The surface that the binder covers on methionine--tRNA ligase from the Patescibacteria group is a hydrophobic patch of proline, phenylalanine, leucine and valine, bordered by polar and charged loops. The binder is a 122-residue nanobody, and the target sequence may represent a single domain of the enzyme. All structures and binding outcomes described here are computational estimates, and none has been measured.

Target sequence: MVTHDDFKKIEIRVGEILSAERLEGSEKLLKLSVDLGEERPRQVIAGIAPFFLDPFVLVGKRCAFAANLEPRQILGEISEAMILAAASKQSLSLLEVGSAIPSGMLIR

Starting nanobody: QVQLQESGGGLVQAGDSLRLSCTTSGSIFGIFTMGWFRQAPGEEREFGASILGDGSADYADSVKGRFTISRDNAKNTVYLQMNSLKAEDTAVYYCAAAVTLKESPDEVRLYWGQGTQVTVSS

Numbering is sequential along each chain and follows no antibody scheme. In the starting model, the three complementarity-determining regions (CDRs) and two framework phenylalanines cover the target's Pro50, Phe51, Leu53, Asp54 and Val57. CDR1 and CDR2 also meet the target loop from Lys89 to Ser91, while CDR3 reaches target Lys28. Each variant is made from the running best, initially this design, and all replacements are in the binder.

## Variant 1: Gly53 to Ser, Asp58 to Glu

Introduced into the running best, Gly53 to Ser and Asp58 to Glu produce a predicted loss in binding. In CDR2, Gly53 forms a backbone-to-backbone hydrogen bond with target Gln90, and Asp58 rests against target Val57. The variant cannot be placed reliably on the target, and either replacement could be responsible.

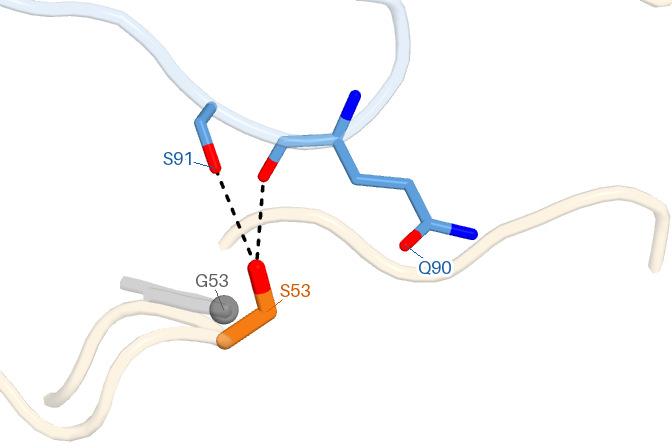
Gly53 to Ser, with the old residue in gray, the new side chain in orange, and target Gln90 and Ser91 in blue. In every panel, a dashed line is a polar contact in that particular model; the text counts only contacts that most of the models share.

## Variant 2: Ala96 to Leu

The Ala96 to Leu variant shows a large loss in computed affinity. Ala96, at the base of CDR3, only grazes target Leu53. Although leucine offers more hydrophobic surface, no dependable complex emerges, suggesting that there is too little room for it.

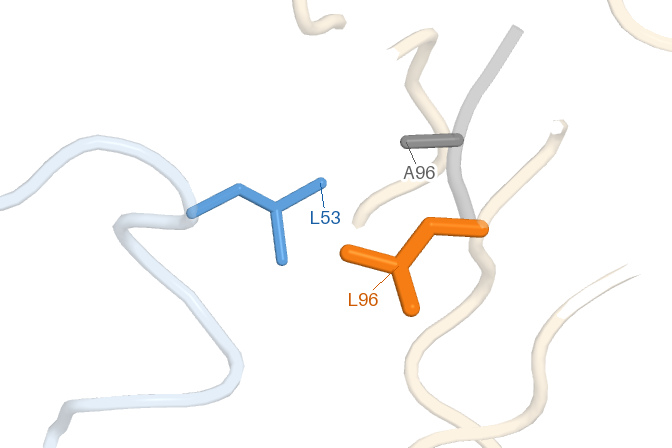
Ala96 to Leu, shown with target Leu53.

## Variant 3: Gly53 to Ser

Gly53 to Ser alone is flagged for a large predicted affinity loss. With no reliable pose, the fate of the hydrogen bond to target Gln90 is unknown, but glycine may permit a backbone conformation that serine strains. This replacement is sufficient to explain the loss in variant 1, where Glu58 may have softened its effect.

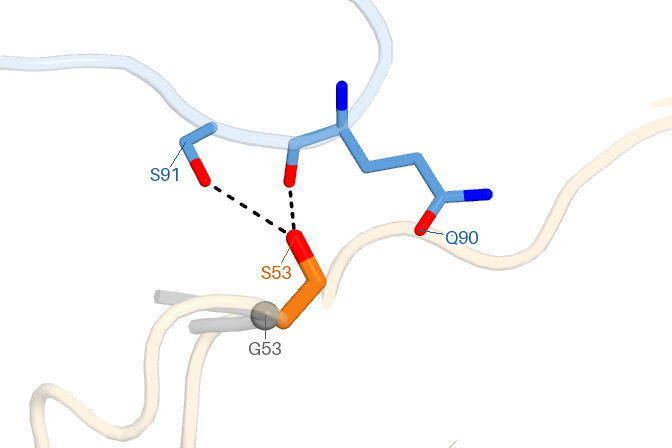
Gly53 to Ser beside target Gln90 and Ser91.

## Variant 4: Glu107 to Lys, Arg109 to Tyr

Glu107 to Lys with Arg109 to Tyr is expected to disfavor complex formation strongly. In CDR3, Glu107 has no persistent target contact, and Arg109 only brushes target Glu27. The pair reverses one charge and removes another, but the variant's placement is uncertain, and such sparse original contacts do not explain the loss.

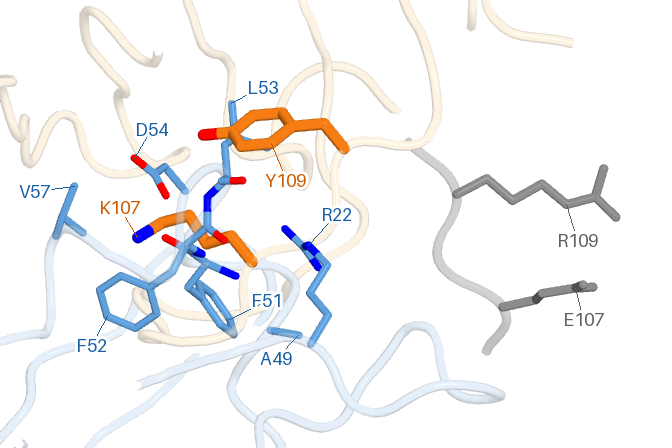
Glu107 to Lys and Arg109 to Tyr, laid onto the earlier pose, with target residues including Arg22, Phe52, Leu53 and Asp54.

## Variant 5: Leu52 to Ser, Arg109 to Tyr

The Leu52 to Ser and Arg109 to Tyr replacements greatly reduce predicted affinity. Leu52 in CDR2 lies against target Phe51, a nonpolar contact that a small, polar serine would probably weaken. No trustworthy pose results, and because Tyr109 is present again, the loss cannot be assigned to serine.

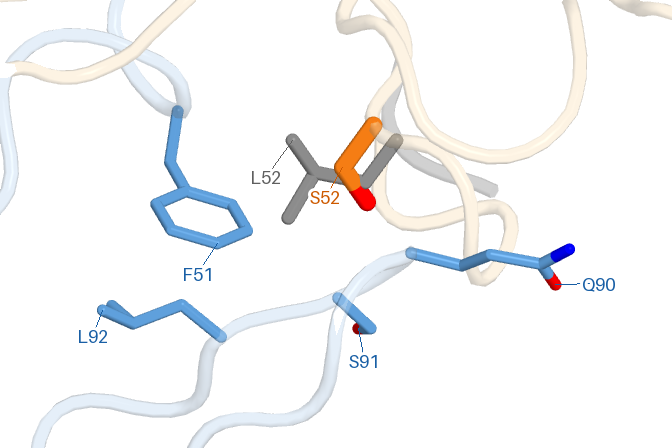
Leu52 to Ser, laid onto the earlier pose, with target Phe51, Gln90, Ser91 and Leu92.

## Variant 6: Thr33 to Met, Leu110 to Ile

In the running best, Thr33 to Met and Leu110 to Ile produce a large loss in modelled binding. Thr33 in CDR1 hydrogen-bonds to the backbone of target Pro50 and lies against target Leu53, which Leu110 in CDR3 scarcely reaches. Methionine is longer and lacks the hydroxyl, a plausible reason why no clear binding mode remains, although Ile110 may contribute.

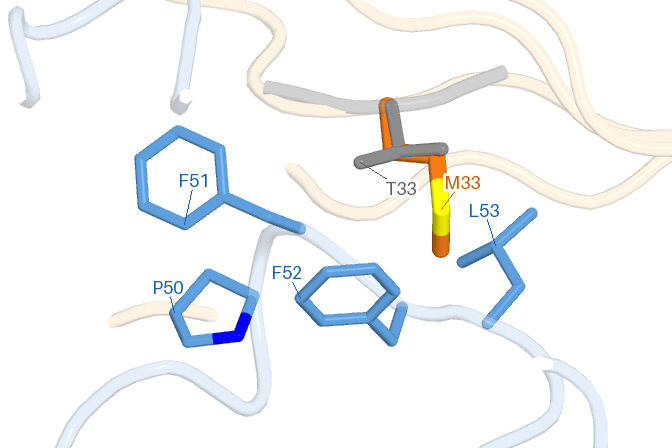
Thr33 to Met, laid onto the earlier pose, with target Pro50 through Leu53.

## Variant 7: Gly35 to His

Assessed against the target, the Gly35 to His variant shows a large predicted loss in affinity. Gly35 in CDR1 lies just within reach of target Leu53. The variant has no well-defined pose, perhaps because an imidazole ring crowds the space that receives this leucine.

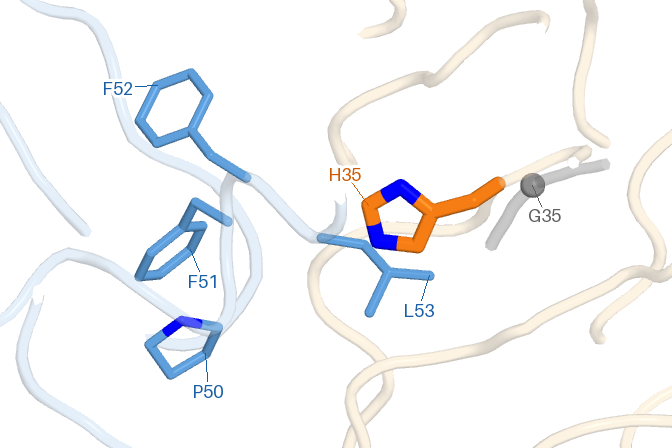
Gly35 to His, shown with target Pro50 through Leu53.

## Variant 8: Arg109 to Tyr

Arg109 to Tyr alone is flagged for a large loss in computed affinity. It leaves no reliable complex and is sufficient to account for variants 4 and 5, whose other replacements remain unjudged. The marginal contact of Arg109 with target Glu27 explains little; arginine may supply longer-range attraction or support the shape of CDR3.

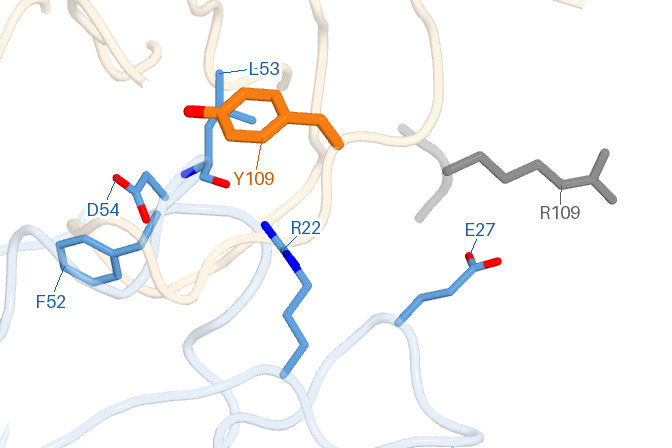
Arg109 to Tyr, laid onto the earlier pose, with target Arg22, Glu27, Phe52, Leu53 and Asp54.

## Variant 9: Ser50 to Tyr, Leu52 to Met

Ser50 to Tyr with Leu52 to Met is predicted to disfavor complex formation strongly. The original CDR2 residues sit against target Leu53 and Phe51, respectively, whereas the new contacts cannot be established. Tyrosine may be too bulky for the space that serine occupies, but its effect is not separated from that of methionine.

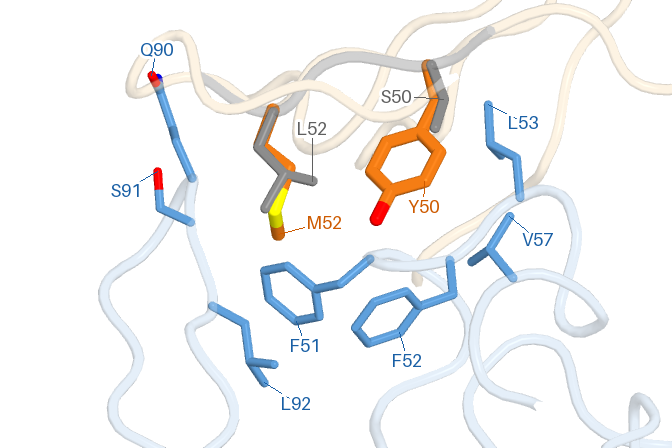
Ser50 to Tyr and Leu52 to Met, with target residues including Phe51, Leu53, Val57 and Leu92.

## Variant 10: Leu52 to Ser, Glu107 to Tyr

The Leu52 to Ser and Glu107 to Tyr replacements reduce modelled affinity. The pose is again uncertain. Of the original residues, only Leu52 makes a steady contact, so poorer coverage of target Phe51 is the simpler inference, though Tyr107 may also matter. The starting design remains the running best.

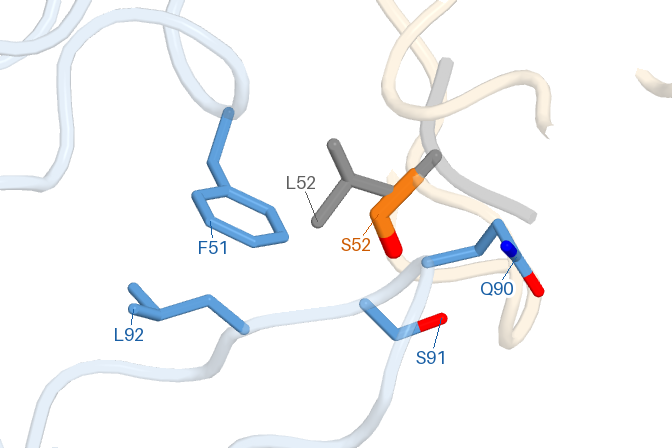
Leu52 to Ser, shown with target Phe51, Gln90, Ser91 and Leu92.

## Variant 11: Leu52 to Ile, Leu110 to Ser

Introduced together, Leu52 to Ile and Leu110 to Ser produce a predicted gain in binding. Ile52 keeps the contact with target Phe51 and adds target Ser91 and Leu92, suggesting that branching nearer the backbone suits this site. Position 110 exchanges a glancing contact with target Leu53 for one with target Glu27. Neither replacement can be credited alone, and both are carried forward.

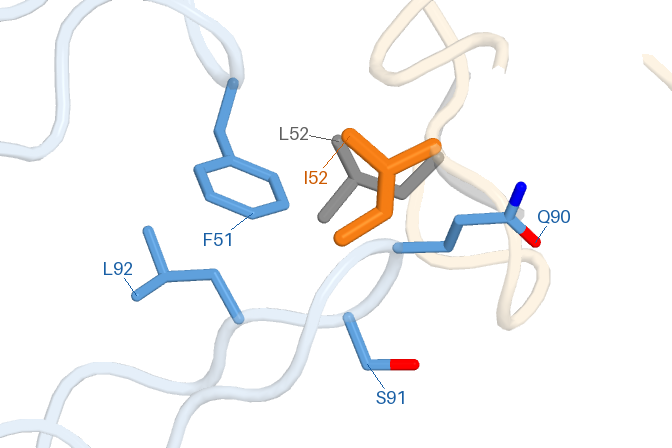
Leu52 to Ile, shown with target Phe51, Gln90, Ser91 and Leu92.

## Variant 12: Ile52 to Thr

The Ile52 to Thr variant shows a loss in computed affinity. Threonine only skims target Phe51 and gives up target Ser91 and Leu92, while the neighboring Gly53 loses its hydrogen bond to target Gln90. Both side chains are beta-branched, so size and hydrophobicity appear to matter beyond branching. Ile52 is retained.

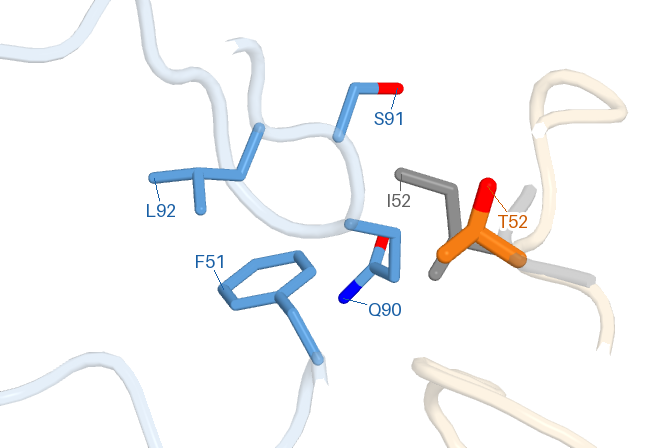
Ile52 to Thr, shown with target Phe51, Gln90, Ser91 and Leu92.

## Variant 13: Thr33 to Ser, Met34 to Thr

Thr33 to Ser with Met34 to Thr is flagged for a predicted affinity gain. Like threonine in the running best, Ser33 hydrogen-bonds to the backbone of target Pro50 and contacts target Phe51 and Leu53. Its CDR1 neighbor at position 34 still hardly meets Leu53. Elsewhere, Val108 gains contact with target Glu27, and Ile52 loses target Ser91. The unchanged local contacts do not explain the gain, which may reflect a small loop adjustment. Both replacements enter the running best.

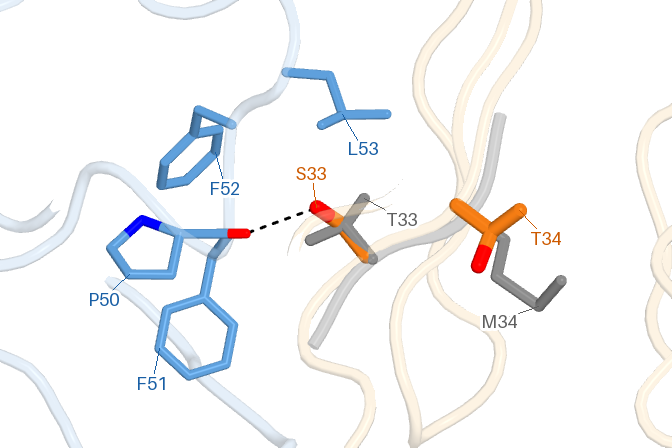
Thr33 to Ser and Met34 to Thr, with target Pro50 through Leu53.

## Variant 14: Ser50 to Ile, Ser110 to Gly

Ser50 to Ile with Ser110 to Gly is expected to disfavor complex formation strongly. In the running best, Ser50 adjoins target Leu53, and Ser110 now hydrogen-bonds to target Glu27. The variant yields no dependable pose. Crowding by isoleucine, as proposed for tyrosine at this position, and removal of the Ser110 hydroxyl are both plausible causes.

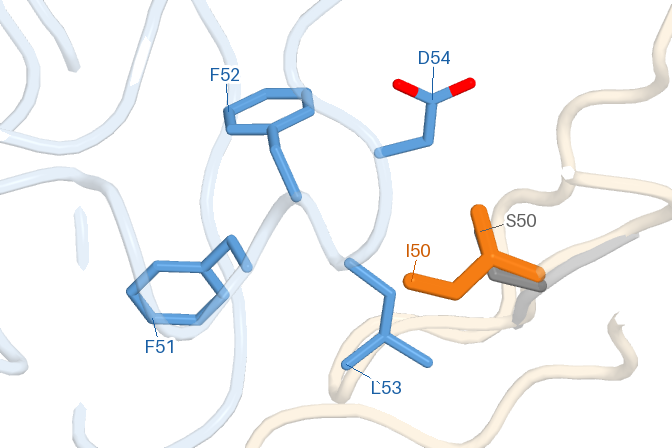
Ser50 to Ile, laid onto the earlier pose, with target Phe51 through Asp54.

## Variant 15: Ile52 to Asn, Ser110 to Ala

The Ile52 to Asn and Ser110 to Ala replacements sharply reduce predicted affinity. Asparagine puts a polar amide where isoleucine covers target Phe51, and alanine lacks the hydroxyl that bonds to target Glu27. Either could explain why the binder can no longer be positioned reliably.

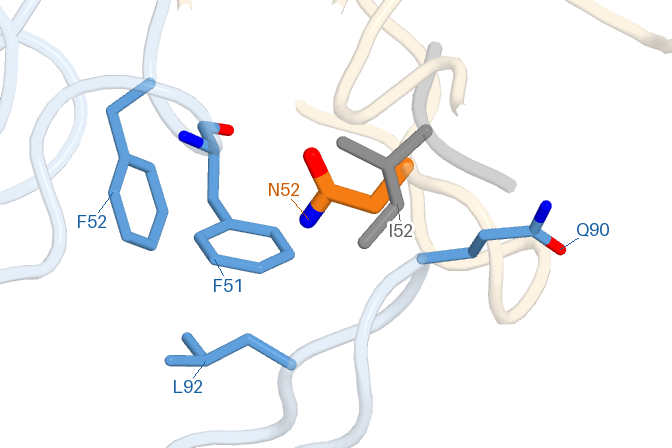
Ile52 to Asn, shown with target Phe51, Phe52, Gln90 and Leu92.

## Variant 16: Asp106 to Gly

Introduced into the running best, Asp106 to Gly produces essentially no net change in modelled binding. This CDR3 residue bonds to target Lys28 through its backbone, which glycine preserves, so the side chain appears dispensable. Ile52 gains contacts with target Ser91 and Leu92, and binder Asp54 gains a backbone hydrogen bond with target Gln90, without evident benefit. The running best keeps Asp106.

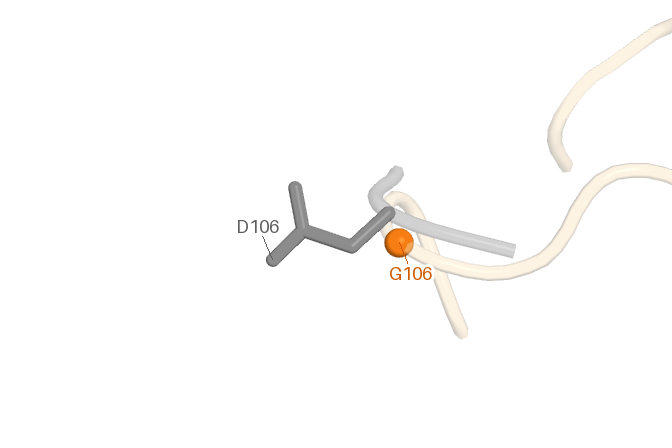
Asp106 to Gly, with no target residue close enough to be drawn.

## Variant 17: Ser33 to Thr, Asp54 to Ile

The variant combining Ser33 to Thr and Asp54 to Ile shows a loss in predicted affinity. Thr33 still meets target Phe51 and Leu53 but lacks the bond to target Pro50, and position 54 in CDR2 loses contact with target Ser91. Binder Ser50, Gly53 and Val108 lose their interactions with target Leu53, Gln90 and Glu27, respectively, while Asp58 gains a salt bridge to target Lys61. This suggests a shifted interface. Threonine makes the Pro50 bond in earlier designs, so it cannot simply be blamed. Neither replacement is kept.

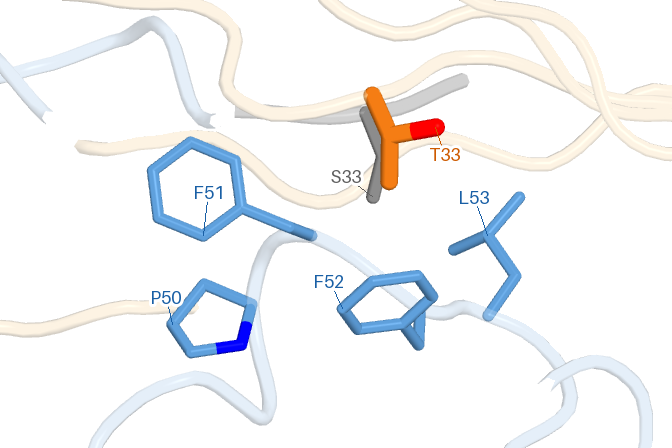
Ser33 to Thr, shown with target Pro50 through Leu53.

## Variant 18: Gly30 to Ile

Gly30 to Ile is flagged for a gain in computed affinity. Gly30 in CDR1 only grazes target Gln90, whereas isoleucine lies against target Lys89, probably using the nonpolar stretch of the lysine side chain. Ile52 also regains target Ser91. The gain belongs to this single replacement, which is carried forward.

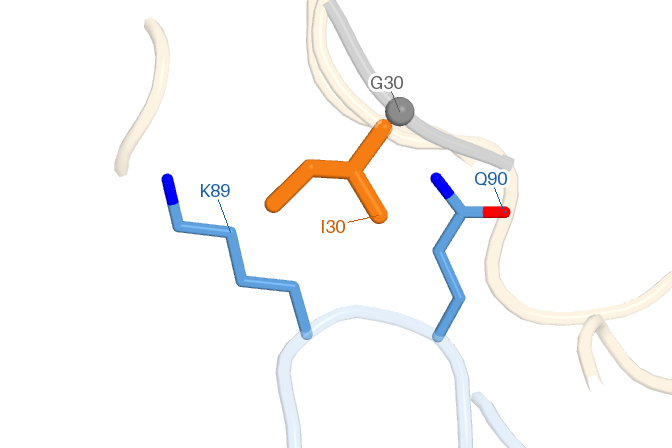
Gly30 to Ile beside target Lys89 and Gln90.

## The resulting interface

Variant 18 is the overall best, with predicted binding far better than that of the starting design. It carries Gly30 to Ile, Thr33 to Ser, Met34 to Thr, Leu52 to Ile and Leu110 to Ser.

Final nanobody: QVQLQESGGGLVQAGDSLRLSCTTSGSIFIIFSTGWFRQAPGEEREFGASIIGDGSADYADSVKGRFTISRDNAKNTVYLQMNSLKAEDTAVYYCAAAVTLKESPDEVRSYWGQGTQVTVSS

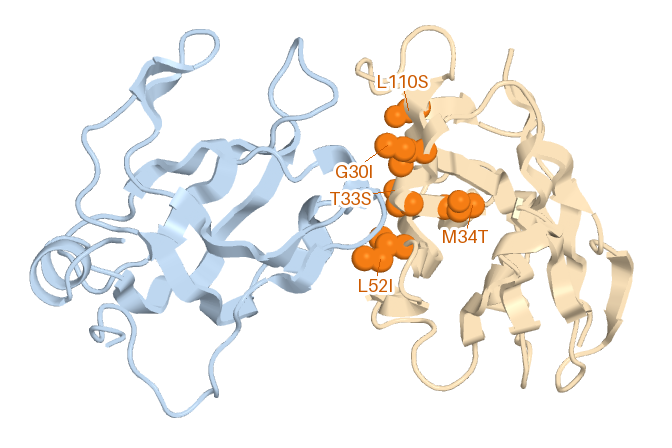
The final complex, with the target in pale blue, the binder in pale orange, and side chains that differ from the start as orange spheres.

The predictions favor a binder that covers the hydrophobic patch without crowding it. Small residues at binder positions 35, 50 and 96 accommodate target Leu53, and a small hydroxyl side chain at position 33 bonds to the backbone of target Pro50. Binder Phe32, Phe37, Phe47, Ala98 and Val108 add nonpolar coverage, although none is varied here. Toward the edges, the models favor Ile52 against target Phe51, Ser91 and Leu92, Ile30 against target Lys89, Gly53 for the backbone bond to target Gln90, and Ser110 beside target Glu27. Binder position 106 appears to need only its backbone.

The predictions argue against bulk at binder positions 35 and 96, serine at 53, and tyrosine in place of Arg109, despite that arginine's slight contact. They also disfavor a smaller, polar residue at 52 and, on evidence from paired replacements only, larger side chains at 33 and 50 or removal of the hydroxyl from Ser110.